# Reading the interface of a three-helix minibinder, one substitution at a time

The target is the periplasmic immunogenic protein from Paraglaciecola.

Target sequence: MRLCFLFLFTLMIGSASAKDHTNEQQHRTIEVSGVGNILSVPDRFSFSLSIEQKGRVASELNKAIVEKTNYVVQALMKIGVDKKAIQSLQVQFNPWVEYNDNKREQKGFILTRQATVTLKTLTQYEQSIDAVLSLGVSHINEFSFTNSQADENYRGALKHSLLNAKQRATDMANVLGLKLAGVISISEQSTGDVAPKAMGMRQLQASESYQPGEMTTQARVKVIFALKESHN

Starting binder sequence: MSEIEKKIQMLEQRERELEQAEREHYRGEPKSGLSLEQIQFERVFNRIQIKILKAGQKGKVKVNLSEMQEEYEELPKKINQ

Backbone model:
Amino acid sequence: MRLCFLFLFTLMIGSASAKDHTNEQQHRTIEVSGVGNILSVPDRFSFSLSIEQKGRVASELNKAIVEKTNYVVQALMKIGVDKKAIQSLQVQFNPWVEYNDNKREQKGFILTRQATVTLKTLTQYEQSIDAVLSLGVSHINEFSFTNSQADENYRGALKHSLLNAKQRATDMANVLGLKLAGVISISEQSTGDVAPKAMGMRQLQASESYQPGEMTTQARVKVIFALKESHN
Amino acid sequence: MSEIEKKIQMLEQRERELEQAEREHYRGEPKSGLSLEQIQFERVFNRIQIKILKAGQKGKVKVNLSEMQEEYEELPKKINQ
């Protein structure tokens, strides 16, 4: 076990300088982030509503829910809402429970139907709220607005983010006497989420660049470019 | 005054301000720094909130101020769902 041939391993370790010659001299790279934005105006306006019926007999409650739902749908269609823009959920069935003197008392059942309504104009949006309030829906919530071109807007934002990254990398390379020699990798850093355009009382007093009723679709990328020497 | 009443008063005051700002815009004398589209958009949401809160006071619809405030503040974040 005292083999003095450990120096033979030292000669093999002397090949470590050969690994420096295997460094990829052609892999001069630059990594940049790119950001792209598409500005749009909302053209779809949504809310959700709930219809409730309480009672002891489930078949009577179901009949009442169907009747109220039909009244709501007909009122919305009179305003010009497309029936396809009204998405009804399944009826939910729950016990109707009241507490009297800290005692639980089941009085029957509660049937609840939820629906989501999407409108194309602010006028129809307000008119629809008026109609559903006059018909006595139990809850209104989940207000949202979107742009019907969301996919196109995101694809445009991606294009701008790539152009932004390329321009940034080009500018940096030029300062150092280099040029871009191709793309090594592209990493999409966003998922199509829209940067929020906050809407509320607080924004009316701010000197911010936000504009209520405008939406920004943002894309972010990270790009690695290969570099080469400038030909001069 | 109840929290619902306070919220209604704040929104009604804001609605009066926005109504005046819209009239100034149509006269060619905008003073608020808001675009006409911004004014009209906010007026619709402001009126909707007032209508729902008032209906809640009459017992015609369930109102939860915390839920309603969160949905209003989150509205821009849910645009592309």

Nobody has measured binding here: the structures and the effects described are all output from a structure prediction model.

## Helix 3 and the charged stretch of helix 2

The first candidate changes tyrosine 72 to phenylalanine. This binder residue sits on helix 3, where the tyrosine rests against the target's Met199 and Gly200. The substitution is predicted to be beneficial, and it becomes the new parent sequence. The binder shifts, and Phe72 now lies against the target's Phe143. Losing the polar hydroxyl probably suits a ring that sits beside another aromatic residue.

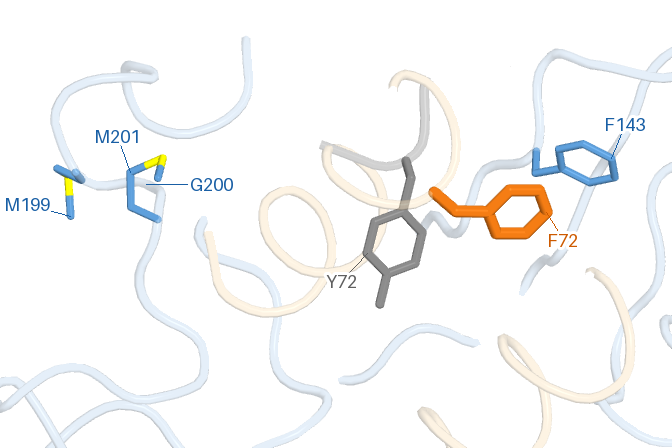
Tyrosine 72 to phenylalanine, with the old side chain in gray, the new one in orange, and the target's Phe143, Met199, Gly200 and Met201 in blue. In every panel, a dashed line is a polar contact in that particular model; the discussion ignores those that don't recur across predictions.

The next candidate pairs lysine 51 to valine, on helix 2, with lysine 77 to aspartate, in the C-terminal tail. Lys51 forms a salt bridge with the target's Glu126 and also lies against Asp130, while Lys77 only grazes the target's Lys197. Computed binding goes down, and the parent sequence stays. Val51 touches Tyr125 and Glu126, and Asp77 has no lasting contact. A likely factor is that valine carries no charge to pair with Glu126, though the two changes were not separated.

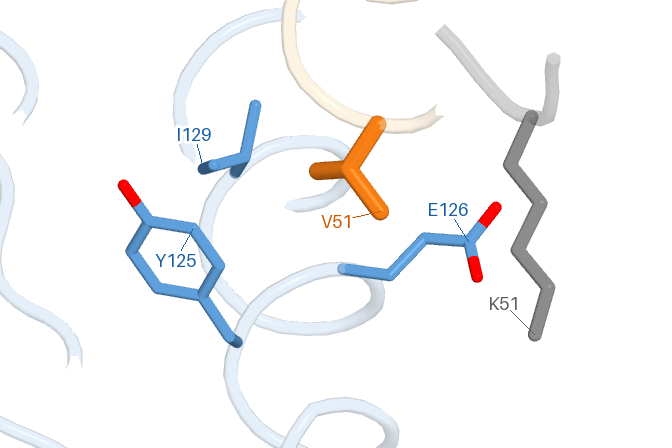
Lysine 51 to valine, with the old binder laid onto the new pose and the target's Tyr125, Glu126 and Ile129 drawn.

Back on helix 3, a candidate changes glutamate 67 to glycine. The glutamate hydrogen-bonds to the target's His139. The glycine version is far inferior by the score, so the parent is kept. Gly67 touches nothing on the target, and Ile52 loses its contact with the target's Ile140. Glycine has no side chain with which to replace the hydrogen bond, which may be part of the cost.

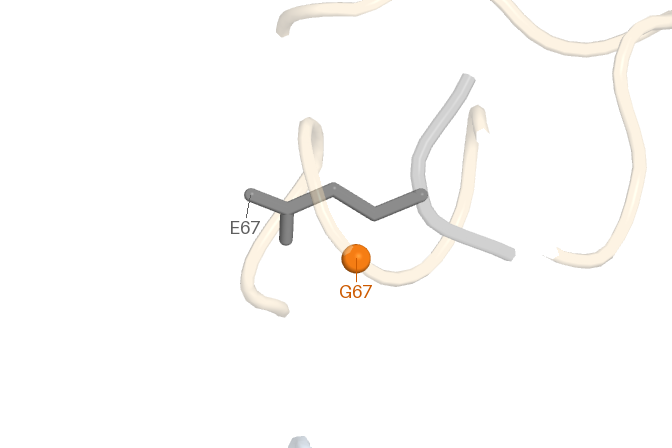
Glutamate 67 to glycine, with the old binder laid onto the new pose; no target residue is close enough to be drawn.

## The C-terminal tail, the end of helix 2 and the loop after it

Two tail residues change together in this candidate: leucine 75 to valine and isoleucine 79 to serine. Leu75 lies against the target's Phe143 and Ser144, and Ile79 against Phe145 and Gly213. The pair is computed to be unfavorable, and the parent sequence remains in place. Neither new residue keeps a steady contact, although the binder's Phe41 gains Pro42 and Phe45 of the target. A smaller side chain and a polar one probably offer too little greasy surface here.

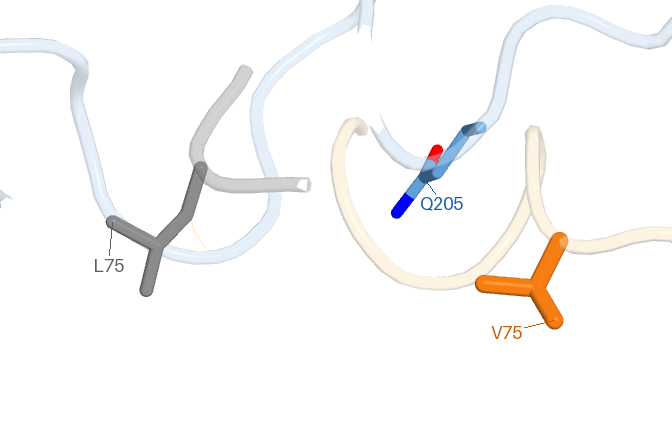
Leucine 75 to valine, with the old binder laid onto the new pose and the target's Gln205 drawn.

Near the end of helix 2, alanine 55 touches the target's Leu133. A candidate changes it to threonine. This is predicted to weaken binding severely, and the parent stays. The model finds no placement it trusts for the variant, so there are no contacts from which to explain the drop.

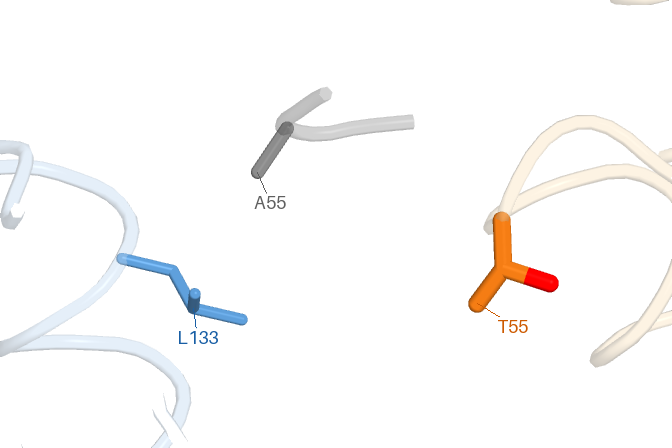
Alanine 55 to threonine, with the variant laid onto the parent's pose and the target's Leu133 drawn.

The following candidate combines lysine 60 to tyrosine, in the loop between helices 2 and 3, with glutamine 81 to glutamate, at the end of the chain. Lys60 lies against the target's Gly136 and shares a backbone-to-backbone hydrogen bond with Val137; Gln81 makes only slight contact with Lys197. The pair is strongly deleterious by prediction, leaving the parent unchanged. Tyr60 merely skims Val137, and Glu81 reaches nothing. Other contacts are both gained and lost, and together they don't clearly account for so large a fall.

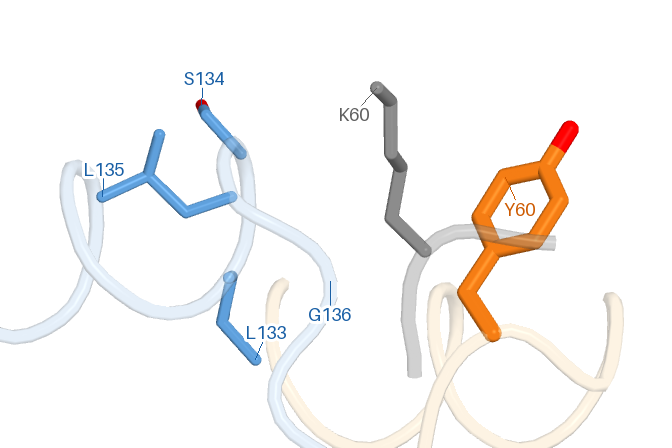
Lysine 60 to tyrosine, with the target's Leu133, Ser134, Leu135 and Gly136 drawn.

## Across helix 3 and helix 2

Helix 3 now takes two substitutions, glutamate 67 to arginine and phenylalanine 72 to methionine. In the parent sequence, Glu67 hydrogen-bonds to the target's His139 and Phe72 lies against Phe143. The double change is inferior by the score and is not carried forward. Met72 still meets Phe143, while Arg67 moves onto Asn141. One possible reason is the switch from negative to positive charge at 67, which ends the bond to His139, but the loss of the aromatic ring at 72 could matter too.

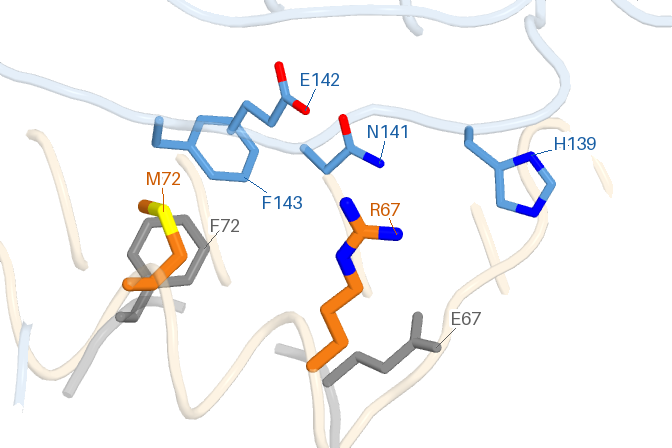
Glutamate 67 to arginine and phenylalanine 72 to methionine, with the target's His139, Asn141, Glu142 and Phe143 drawn.

On helix 2, a candidate changes arginine 47 to tyrosine and isoleucine 48 to glutamine. Arg47 forms a salt bridge with the target's Glu126, and its neighbor Ile48 lies against Tyr125 and Ile129. Computed binding falls sharply, and the parent holds. No reliable pose emerges, so new contacts can't be read. The pair removes a positive charge facing an acid and a greasy side chain facing a greasy patch, and either loss could plausibly hurt.

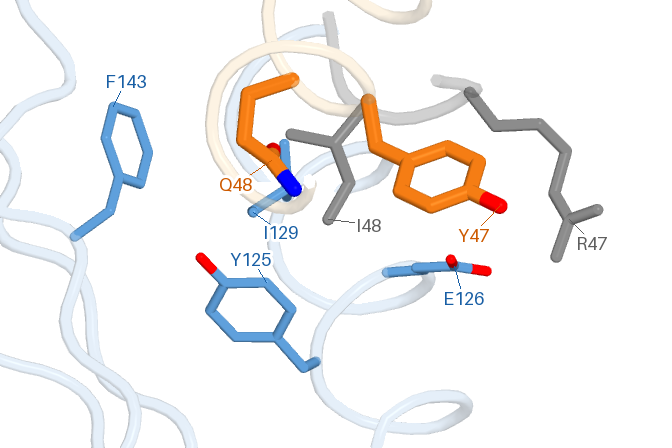
Arginine 47 to tyrosine and isoleucine 48 to glutamine, with the target's Tyr125, Glu126, Ile129 and Phe143 drawn.

Glutamate 71, on helix 3, becomes glutamine in the next candidate. The glutamate touches the target's Asn141, and its side chain hydrogen-bonds to the backbone of Glu142. The substitution is predicted to be neutral, so the parent sequence is retained. Gln71 touches Glu142 and Phe143 and hydrogen-bonds to the backbone of Phe143. Glutamine is about the same size and still polar, which may be why one hydrogen bond can replace another.

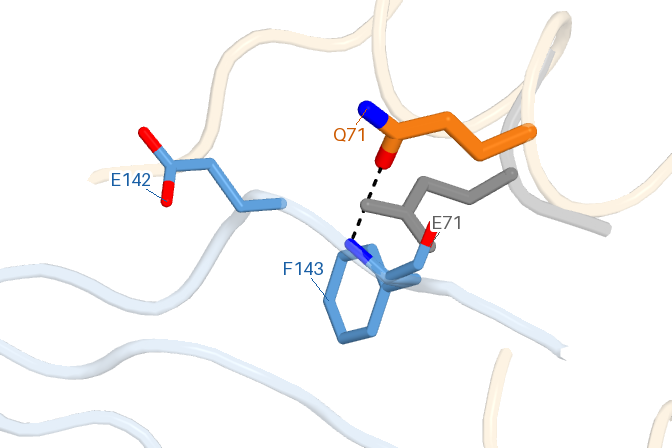
Glutamate 71 to glutamine, with the old binder laid onto the new pose and the target's Glu142 and Phe143 drawn.

## The greasy center and its edges

Isoleucine 52, on helix 2, lies against the target's Leu133, Ile140 and Phe143. Valine 61, in the loop after that helix, meets Leu133, Val137 and His139. One candidate changes them to lysine and tyrosine respectively. The result is computed to be highly unfavorable, and the parent is kept. Again the model settles on no dependable pose. A charged lysine among greasy target residues is a likely problem, though the share due to Tyr61 is unknown.

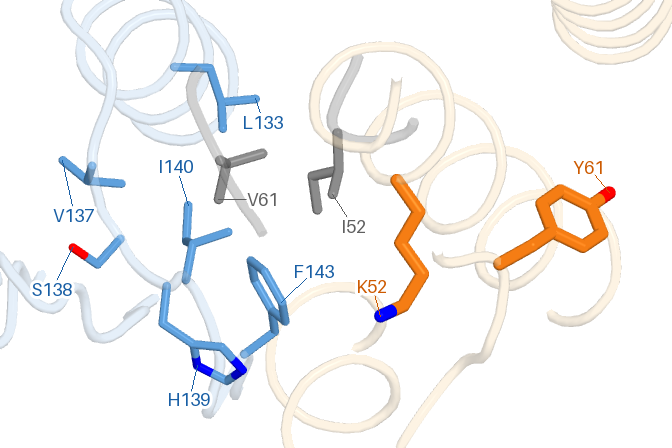
Isoleucine 52 to lysine and valine 61 to tyrosine, with the variant laid onto the parent's pose and the target's Leu133, Val137, Ser138, His139, Ile140 and Phe143 drawn.

Further up helix 2, a candidate joins glutamine 38 to arginine with phenylalanine 45 to tryptophan. Gln38 touches the target's Pro212, and Phe45 touches Phe145. The score barely moves, making the pair neutral by prediction, and the parent stays. Arg38 keeps Pro212, while Trp45 trades Phe145 for Phe143. Swapping one large aromatic for another probably preserves the character of this contact.

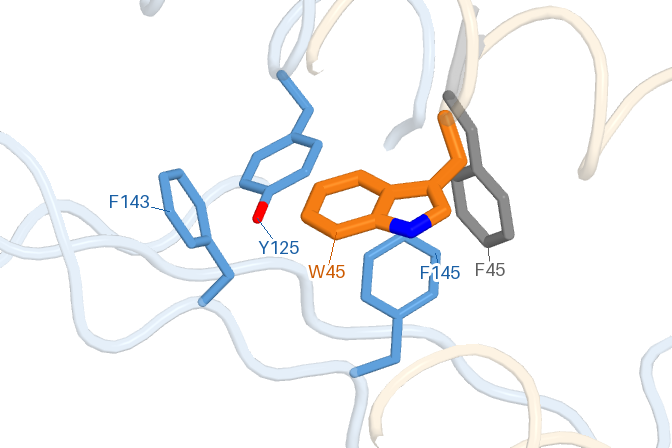
Phenylalanine 45 to tryptophan, with the target's Tyr125, Phe143 and Phe145 drawn.

Valine 61 changes again, this time to glutamine, along with lysine 78 to leucine in the tail. The valine touches the target's Leu133, Val137 and His139; Lys78 just brushes Met215. This candidate is predicted to weaken binding by a wide margin, and the parent sequence remains. Gln61 keeps Leu133 and hydrogen-bonds to the backbone of Val137, and Leu78 finds Met199. A polar side chain probably fits poorly in this mostly greasy spot, even with a hydrogen bond, but the pair leaves the blame undivided.

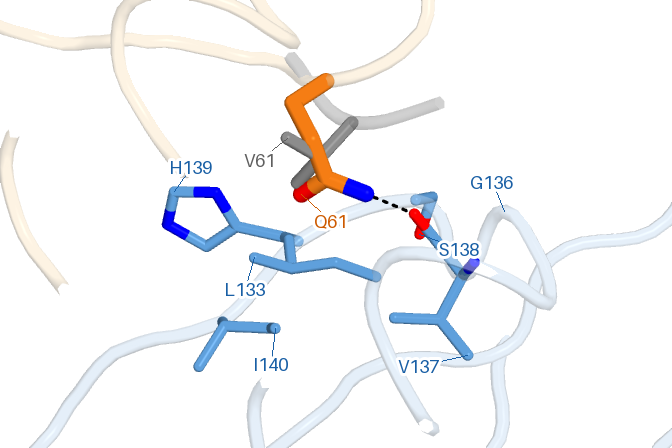
Valine 61 to glutamine, with the target's Leu133, Gly136, Val137, Ser138, His139 and Ile140 drawn.

The next candidate returns to alanine 55, now changed to tyrosine, together with asparagine 80 to arginine in the tail. Ala55 touches the target's Leu133, and Asn80 shares a backbone-to-backbone hydrogen bond with Glu214. The pair is predicted to strengthen binding and becomes the new parent sequence. Tyr55 stays on Leu133, and Arg80 has no steady contact. Lys51 loses its salt bridge with Glu126, yet Ile48 and Ile52 gain contacts with Glu126 and Ile129. The larger tyrosine may cover more of Leu133, but the two changes were never tested apart.

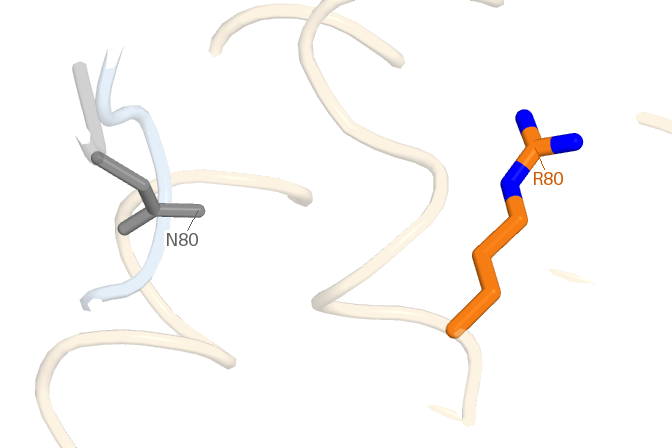
Asparagine 80 to arginine, with the old binder laid onto the new pose; no target residue is close enough to be drawn.

## Aromatic neighbors on helix 3 and the upper part of helix 2

Valine 44 to aspartate, on helix 2, and phenylalanine 72 to valine, on helix 3, arrive together. Val44 lies against the target's Leu122, and Phe72 against Phe143 and Phe145. Computed binding drops steeply, and the parent is unchanged. Asp44 hardly meets Leu122, and Val72 meets nothing. A charge beside a leucine and a smaller side chain between phenylalanines both look like poor matches.

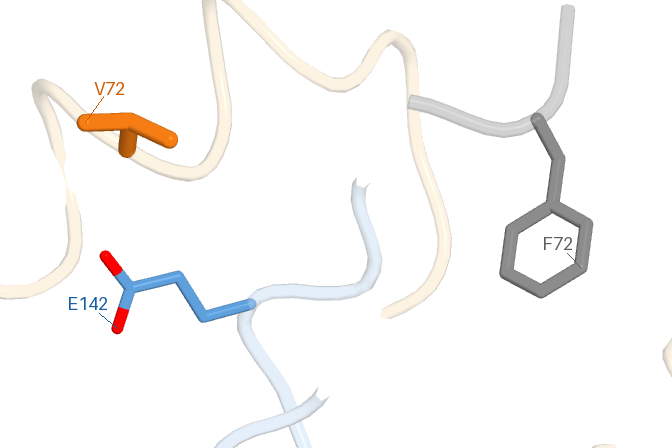
Phenylalanine 72 to valine, with the old binder laid onto the new pose and the target's Glu142 drawn.

Another pair changes phenylalanine 41 to threonine, on helix 2, and glutamate 71 to glutamine, on helix 3. Phe41 touches the target's Leu122 and Gly213, and Glu71 touches Phe143. The candidate is superior by the score, so it takes over as the parent sequence. Thr41 keeps only Leu122. Gln71 touches Glu142 and Phe143 and hydrogen-bonds to the backbone of Phe143, while Pro76 and Ile79 in the tail gain target contacts. Removing a negative charge close to Glu142 may help, but glutamine 71 alone was neutral in an earlier parent, so the credit stays shared.

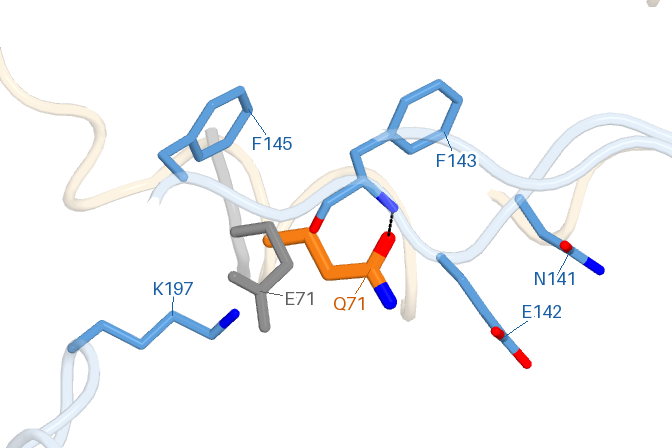
Glutamate 71 to glutamine, with the target's Asn141, Glu142, Phe143, Phe145 and Lys197 drawn.

Phenylalanine 72 to glutamate is tested alone. The ring lies against the target's Phe143 and Phe145. The change is predicted to be strongly deleterious, and the parent stays. Glu72 has no steady contact, and nearby Gln71 and Leu75 lose theirs as well. A negative charge is a poor substitute for a greasy ring beside two phenylalanines.

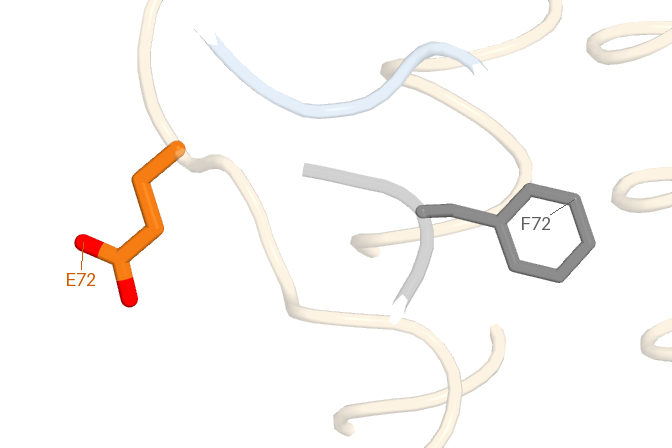
Phenylalanine 72 to glutamate, with the old binder laid onto the new pose; no target residue is close enough to be drawn.

A further candidate changes glutamate 67 to glutamine and leucine 75 to methionine. In this parent, Glu67 has no steady target contact, and Leu75 lies against Phe145. The pair is computed to be neutral and is not carried forward. Gln67 hydrogen-bonds to the backbones of Glu142 and Phe143, but Gln71 loses its own bond to Phe143. Met75 touches Pro42 and Phe145. The gain at 67 may simply be offset by the loss at 71.

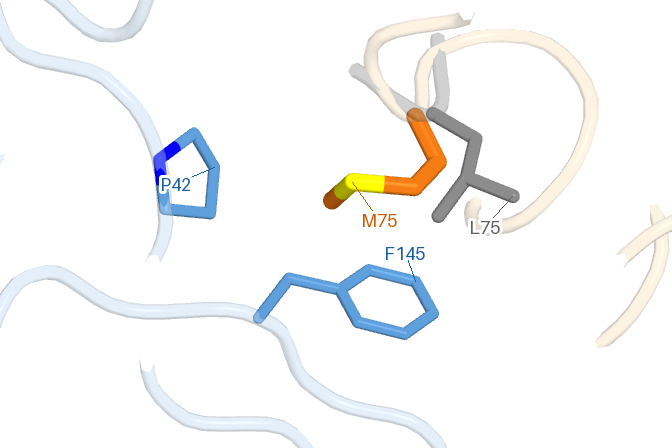
Leucine 75 to methionine, in the candidate that also changes glutamate 67, with the target's Pro42 and Phe145 drawn.

Leucine 75 to methionine is also tried by itself, starting from the same contact with the target's Phe145. It makes no real difference to predicted binding, and the parent sequence stands. Met75 still touches Phe145. Both side chains are greasy and similar in size, which probably explains the tie.

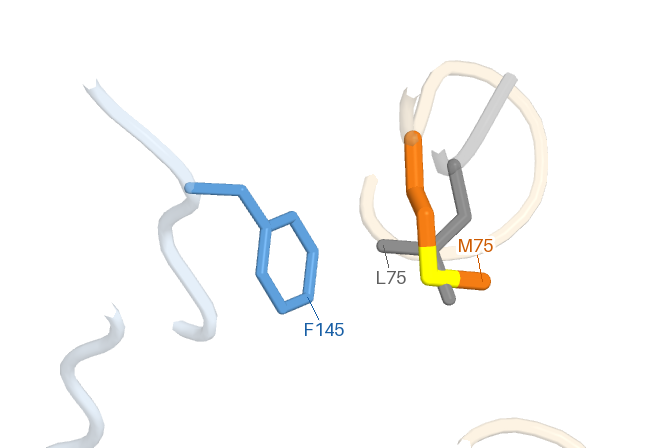
Leucine 75 to methionine as a single substitution, with the target's Phe145 drawn.

## The best design and what this target wants

The overall best is the parent sequence that now stands, with Thr41, Tyr55, Phe72, Gln71 and Arg80 in place of the starting residues. It is predicted to be far superior to the starting design.

Best binder sequence: MSEIEKKIQMLEQRERELEQAEREHYRGEPKSGLSLEQIQTERVFNRIQIKILKYGQKGKVKVNLSEMQEQFEELPKKIRQ

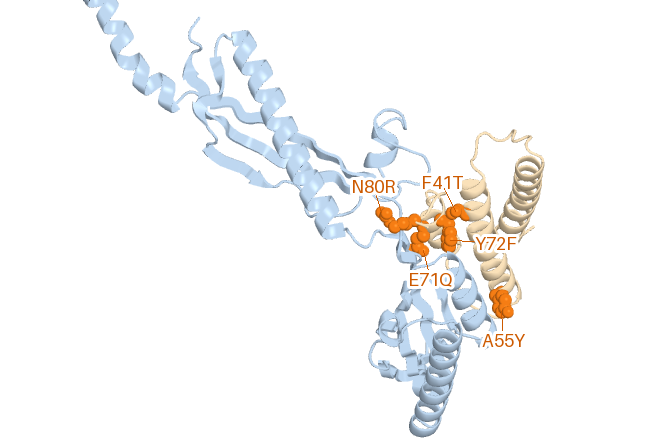
The whole complex, with the target in pale blue, the binder in pale orange, and the side chains that differ from the start shown as orange spheres.

The predictions favor a greasy core with charge at its rim. Position 72 carries much of the interface and wants phenylalanine, beside the target's Phe143 and Phe145. Glutamate there fails alone, while valine and methionine fail only in company. Position 45 accepts phenylalanine or tryptophan. Isoleucine at 48 and 52 and valine at 44 and 61 suit their greasy surroundings, and the polar or charged replacements all came in pairs that lost.

At the rim, positive side chains at 47 and 51 suit the target's Glu126 and Asp130. Position 71 works with glutamine, which can hydrogen-bond to the target's backbone. Position 67 tolerates glutamate or glutamine but not glycine.

Position 55 is best filled by tyrosine, as far as a paired test can show, and threonine is to be avoided. In the tail, leucine or methionine serves equally at 75, and isoleucine at 79 is worth keeping. Phenylalanine at 41 is dispensable, at least alongside glutamine 71. Tyrosine at 60 is best avoided, for reasons the contacts leave open.